Mutations in a minibinder against a bacterial UspA domain-containing protein

Target, a bacterial UspA domain-containing protein: MGFPSNWLIATNGSKYASEAVKHAGLLSSLLNNKPTVTILVVADNKESEDTAKGIVEMAKFLFETNSGPEMDPELAVEIGEPGKTIIKTAEKLGCDQIFIGGADFKWDINDGKPGGISNYIIDKFNGVITVVK

Starting binder: RVYTEEEVIELAREAARRTNFHVKIDFRDGRTLLVKPNGEVVPFDAFEEDVPYFEFDLDENGELDIVGPYVSDDEDDQ

Structure prediction before any mutation:
């Protein structure tokens, strides 16, 4: 029942995913009790894994420009389906808050409906979800 | 937070070094720079290599956005 203290930030390098990273960074800078933070990129396959590593390293850089130097987010790259992998990772790490970008996420495209991955996460995650549009 | 041009260039140098990716900077006045992982800065329109890069943009509030990666080998289909 406490304030969220273990955050997962899911990003794909898109504009709104980057806004979510910036928002989480700024928010952490305003809190007295600093959260544990993990930044996650989900790669579709092994071929895209090196690109995903670049995205997560750049996301750490962006997070730090907003959080300041005391935050040391953990970085994760996983291969799989984005929605399921985000939930699995959040459960494994005990995260109580997830940050994601809105409909402009590259992995949110599904049959013309915005926020397919976001809707999946909202349906499956029992914690705080922050969607940045 | 609002960044000066010098601050954005130095941020791009650090990001390029840490990630080992090229970084393009788009300034509001239309100028574009490319920052290489080794720290070299060149005009983007003089850079003809086909390598992926991240793009640093300042949004309407002067805040830094980072998007990518992109590849510049595409045709001019705007």

All structures and effects on binding here are computed predictions, not measurements.

1. T19S/V51E changes binder Thr19, which lies in helix 1 against target Glu57 and Met58, and Val51, a loop residue with no lasting target contact. Relative to the starting binder, predicted binding improves. Ser19 meets target Gly54 and Met58, while binder Phe21 gains contact with target Thr51 and binder Phe56 with target Met58. The smaller serine may let its neighbours settle closer, though its effect cannot be separated from that of Glu51, which stays off the target. This mutant becomes the parent sequence.

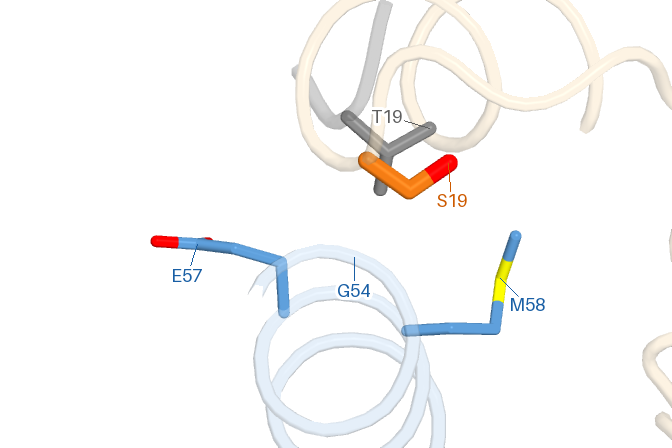
T19S beside target Gly54, Glu57 and Met58, with the old side chain gray, the new one orange and target residues blue. Throughout, dashed lines are the polar contacts of just the one model drawn; the text counts only contacts that most of the models share.

2. N38S replaces a binder loop asparagine that does not engage the target. In this mutant, the modelled interaction is preserved. Ser38 is also clear of the interface, which probably explains the result, and the parent sequence stays as it is.

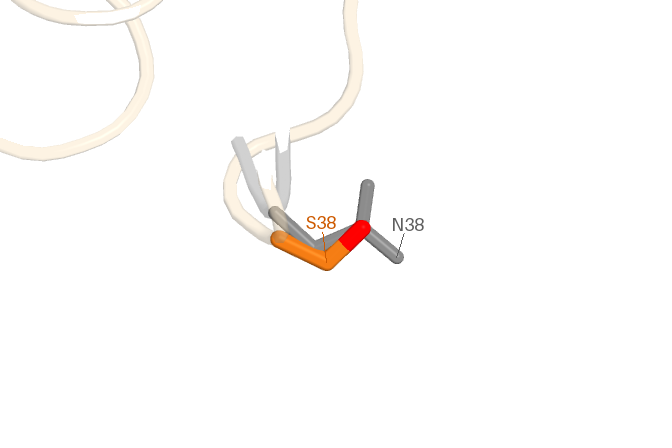
N38S, with no target residue near enough to draw.

3. F56Y adds a hydroxyl to binder Phe56, in strand 4, whose ring rests on target Met58 and Phe61. The mutation is predicted to leave the binder far less able to bind. No reliable arrangement of the complex emerges, so the new contacts are unknown. This nonpolar patch may offer the hydroxyl neither room nor a hydrogen-bond partner.

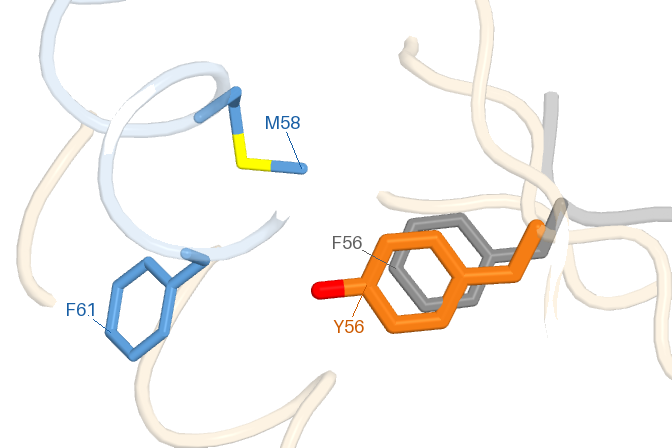
F56Y with target Met58 and Phe61.

4. L11F/R18E alters binder helix 1, where Leu11 touches target Phe61 and Arg18 forms a salt bridge with target Glu64, close to the positive target Lys60. Set against the parent sequence, the mutant has inferior computed binding. Phe11 reaches target Phe61 and Thr65, and Glu18 lies against that same Phe61. The salt bridge is gone, as is the backbone hydrogen bond from binder Leu64 to target Lys22. These losses may outweigh the added packing, but neither mutation is tested alone.

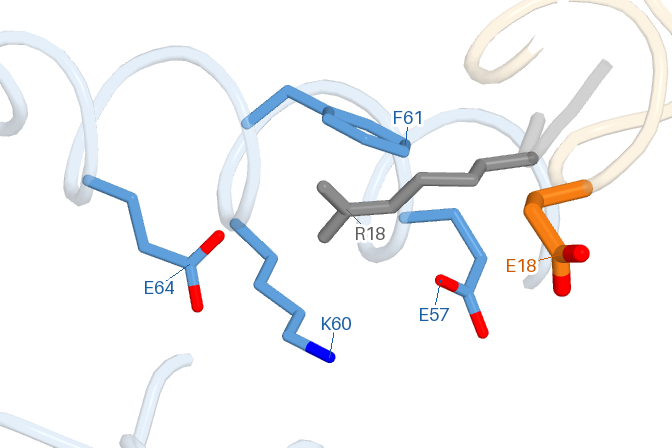
R18E among target Glu57, Lys60, Phe61 and Glu64.

5. A15I enlarges binder Ala15, in helix 1, which contacts target Met58 and Phe61. In this mutant, the predicted interaction is greatly weakened, and the binder cannot be placed with confidence. A bulky, branched side chain probably does not fit where the helix approaches the target so closely.

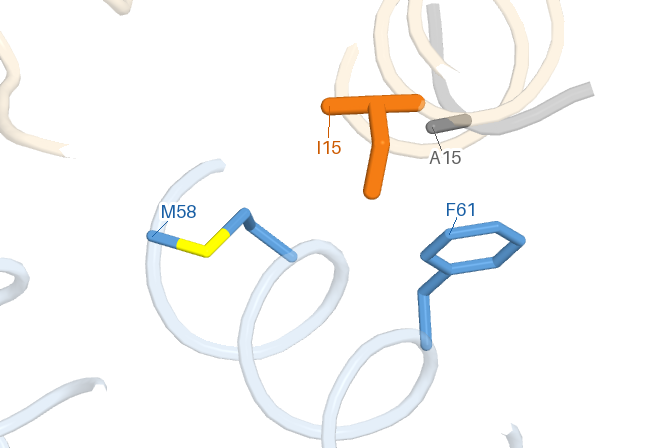
A15I with target Met58 and Phe61.

6. F54Y puts a hydroxyl on binder Phe54, a strand 4 residue seated on target Ile55 and Met58. Compared with the parent sequence, modelled binding deteriorates. Tyr54 retains only Met58. Binder Phe56 also loses target Met58, binder Val67 loses target Ser14, and binder Leu64 loses its hydrogen bond to target Lys22. The longer, polar ring seems to disturb the fit well beyond its own site.

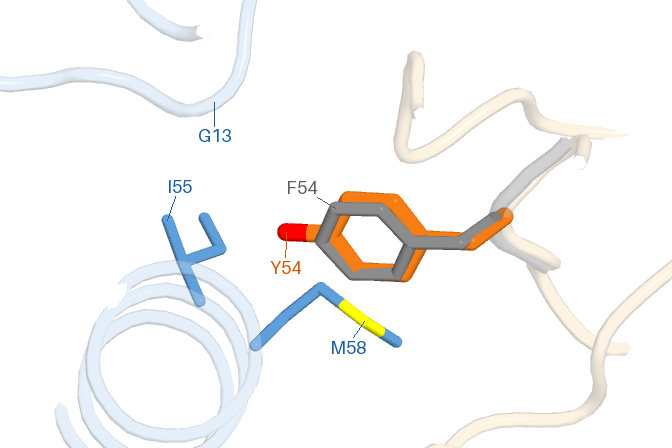
F54Y near target Gly13, Ile55 and Met58.

7. E14D shortens binder Glu14, in helix 1, which leans on target Phe61. The mutant is expected to be less able to bind than the parent sequence. Asp14 keeps the charge and still touches Phe61, so the contacts do not explain the decline. Aspartate's lower preference for helices is one possible cause.

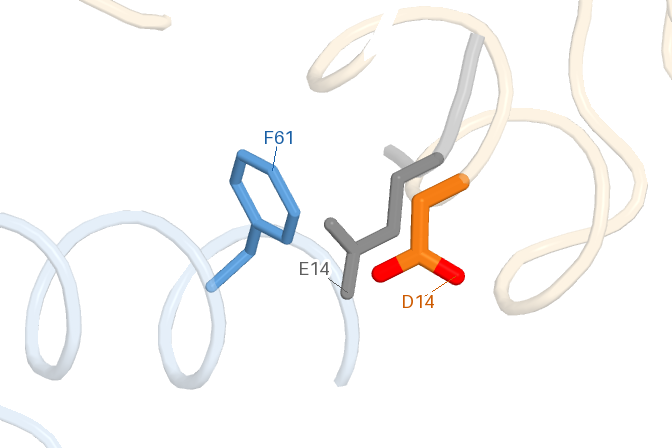
E14D beside target Phe61.

8. A15G removes the methyl group with which binder Ala15 touches target Met58 and Phe61. Against the parent sequence, predicted binding is superior. Gly15 only grazes those residues. Glycine usually destabilizes a helix, so this result, together with A15I, suggests that clearance matters more here than side-chain contact. The mutation joins T19S/V51E in the parent sequence.

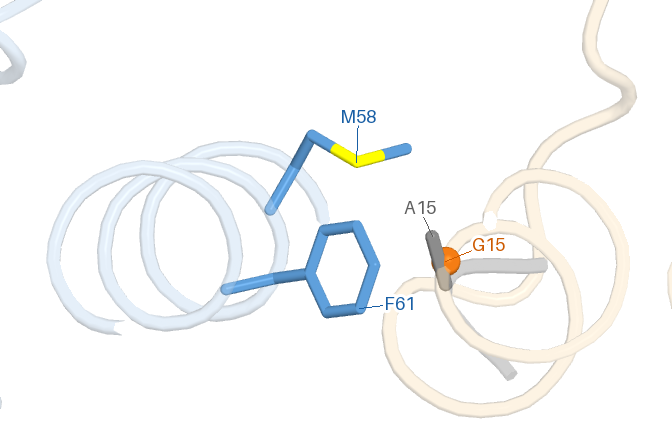
A15G with target Met58 and Phe61.

9. P52K/D65E changes binder Pro52, in a loop without persistent target contact, and Asp65, in strand 5, which forms a salt bridge with target Lys22 near the negative target Glu19. Relative to the parent sequence, computed binding deteriorates. Lys52 hydrogen-bonds to target Thr51, and binder Phe54 gains contact with target Gly54. Glu65 loses the salt bridge but stays near target Glu19. Either that loss or a looser loop could be responsible, and this pair alone cannot distinguish them.

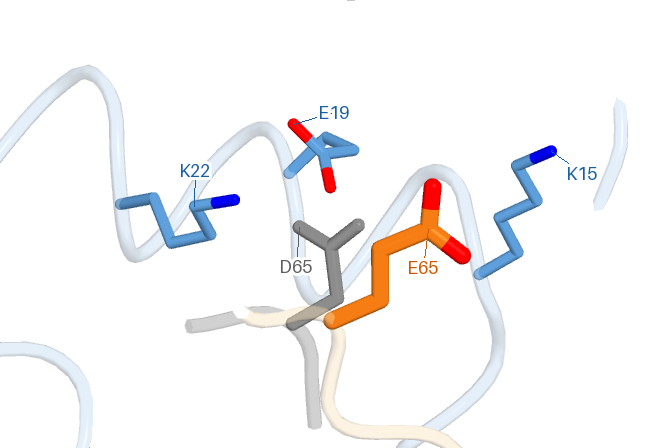
D65E with target Lys15, Glu19 and Lys22.

10. S19F/F21N replaces binder Ser19, which touches target Gly54 and Met58, and the nearby loop residue Phe21, which covers target Thr51 and Gly54. In this mutant, the modelled interaction is severely weakened, with no dependable binding position. A ring at position 19 may crowd the target helix, while asparagine at 21 gives up nonpolar surface. Either or both could account for the drop.

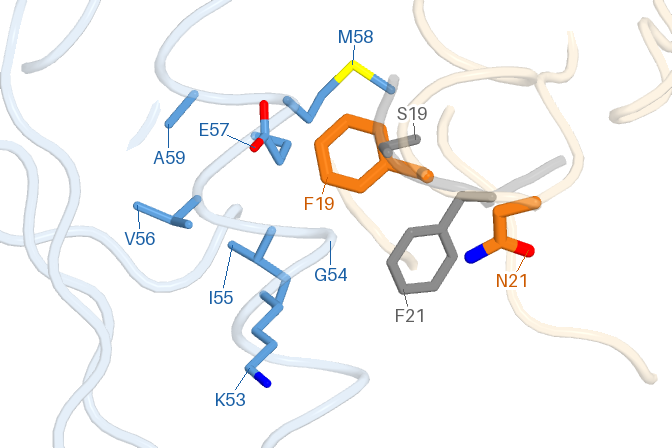
S19F/F21N laid onto the parent sequence's pose, alongside target residues Lys53 through Ala59.

11. D65E alone lengthens the binder acid that pairs with target Lys22 and sits near target Glu19. The binder is predicted to be about as able to bind as before. Glu65 now pairs with target Lys15 and remains near Glu19, so one salt bridge may substitute for the other. The mutation is not carried forward.

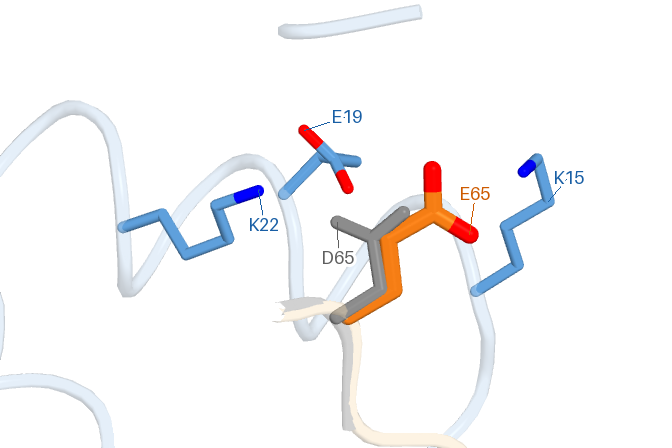
D65E beside target Lys15, Glu19 and Lys22.

12. P52K alone replaces the binder loop proline, which has no regular partner on the target. Set against the parent sequence, its computed binding is inferior, although Lys52 again hydrogen-bonds to target Thr51. Proline's rigidity may help position the adjoining strand 4. With D65E neutral by itself, P52K is the likelier cause of the decline in mutant 9.

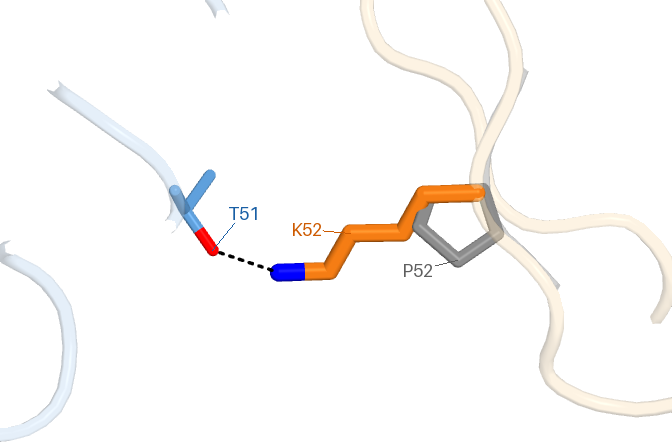
P52K with target Thr51.

13. F54V swaps the binder ring lying on target Ile55 and Met58 for a small, branched side chain. Predicted binding deteriorates sharply. Val54 reaches only Met58 and the binder shifts, its Phe21 picking up target Ile55 and its Val67 leaving target Ser14. Valine is probably too short to fill the space the ring occupies.

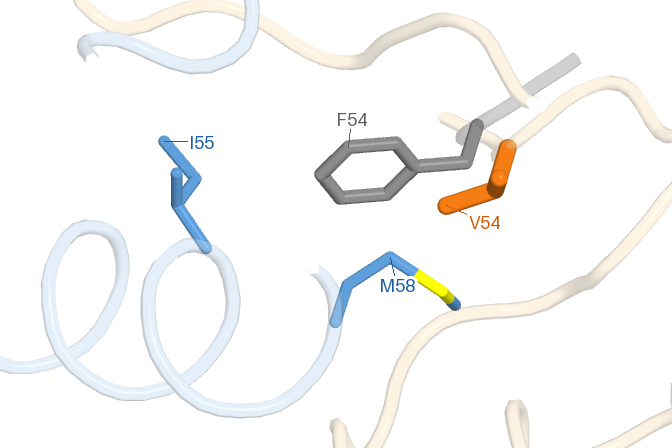
F54V with target Ile55 and Met58.

14. Y53F/V71T removes a hydroxyl from binder Tyr53, in strand 4, and introduces one at Val71, in a loop. Neither residue has sustained contact with the target. In this mutant, the modelled interaction is essentially preserved. Both replacements stay out of the interface, which likely explains the tolerance, and neither is kept.

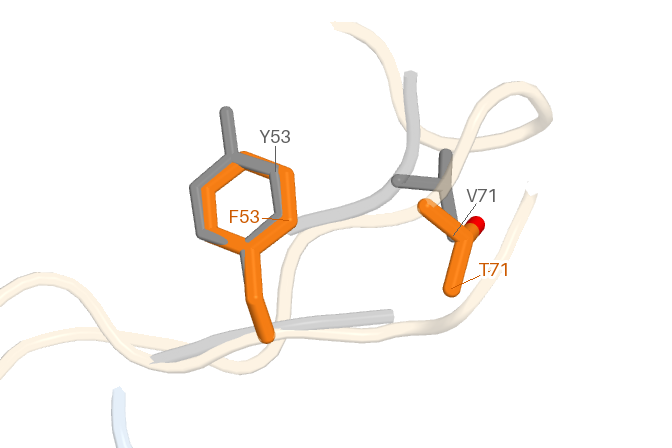
Y53F/V71T, with no target residue close enough to show.

15. F54L puts leucine in place of binder Phe54, over target Ile55 and Met58. The mutation is expected to leave the binder much less able to bind, and the complex is too uncertain to assign contacts. Taken with the tyrosine and valine mutants, this suggests that the site needs the size and flat shape of a wholly nonpolar ring.

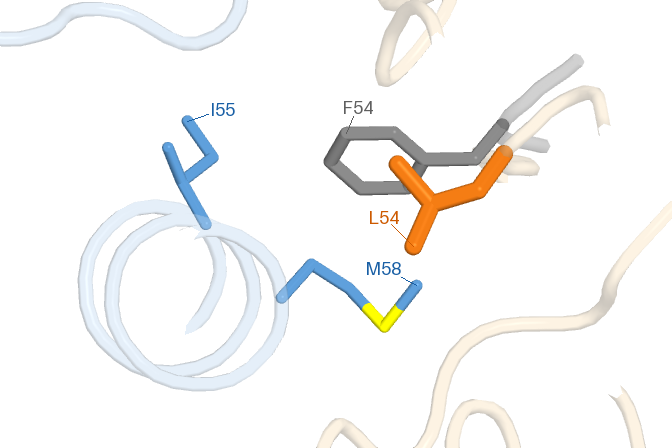
F54L with target Ile55 and Met58.

16. F21L replaces the binder loop ring that spans target Thr51 and Gly54. Compared with the parent sequence, predicted binding is inferior. Leu21 holds on to Gly54 but loses Thr51. Glycine leaves a flat patch on the target helix, which a broad ring probably covers better than leucine does.

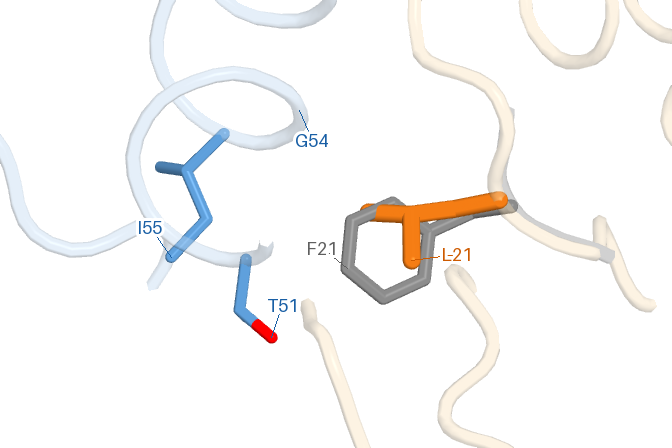
F21L near target Thr51, Gly54 and Ile55.

17. D65E/D74E lengthens binder Asp65, paired with target Lys22 near target Glu19, and binder Asp74, a loop residue outside the interface. Relative to the parent sequence, computed binding is about unchanged. Glu65 stays near Glu19 without a salt bridge, and Glu74 finds no stable partner. A salt bridge at position 65 therefore appears to contribute little. Neither mutation is retained.

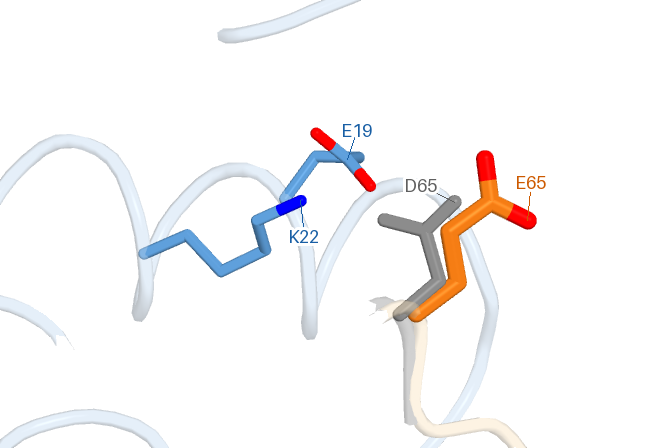
D65E with target Glu19 and Lys22.

The best design overall is mutant 8, which carries A15G/T19S/V51E. It is predicted to bind far better than the starting binder, and its interface is modelled with confidence.

Final binder: RVYTEEEVIELAREGARRSNFHVKIDFRDGRTLLVKPNGEVVPFDAFEEDEPYFEFDLDENGELDIVGPYVSDDEDDQ

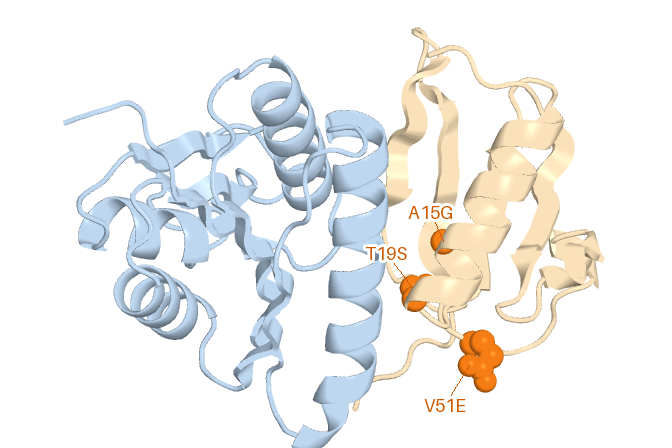
The final complex, with the target pale blue, the binder pale orange and side chains that differ from the start as orange spheres.

The predictions favor a binder that fits closely over the target's helical face at Thr51, Gly54, Ile55, Met58, Phe61 and Leu62. Phenylalanine is preferred at binder positions 21, 54 and 56, where every smaller or hydroxyl-bearing replacement tried lowers predicted binding. Binder Leu11, Ile66 and Pro69 extend this nonpolar surface. Where helix 1 approaches target Met58, small residues are favored: glycine at 15 and, on the weaker evidence of double mutants, serine at 19. Bulk at either position is best avoided.

Around that core, the predictions favor glutamate over aspartate at binder position 14 and proline over lysine at 52. They also support keeping binder Leu11 and Arg18 together, with the arginine paired to target Glu64. Binder Leu64, Ile66 and Gly68 make backbone hydrogen bonds to target Lys22, Ser18 and Gly13, respectively, and binder Val67 rests on target Ser14 and Lys15, although no mutant alters those binder positions. Position 65 accepts either acid, and conservative mutations at binder positions 38, 53, 71 and 74 make little predicted difference.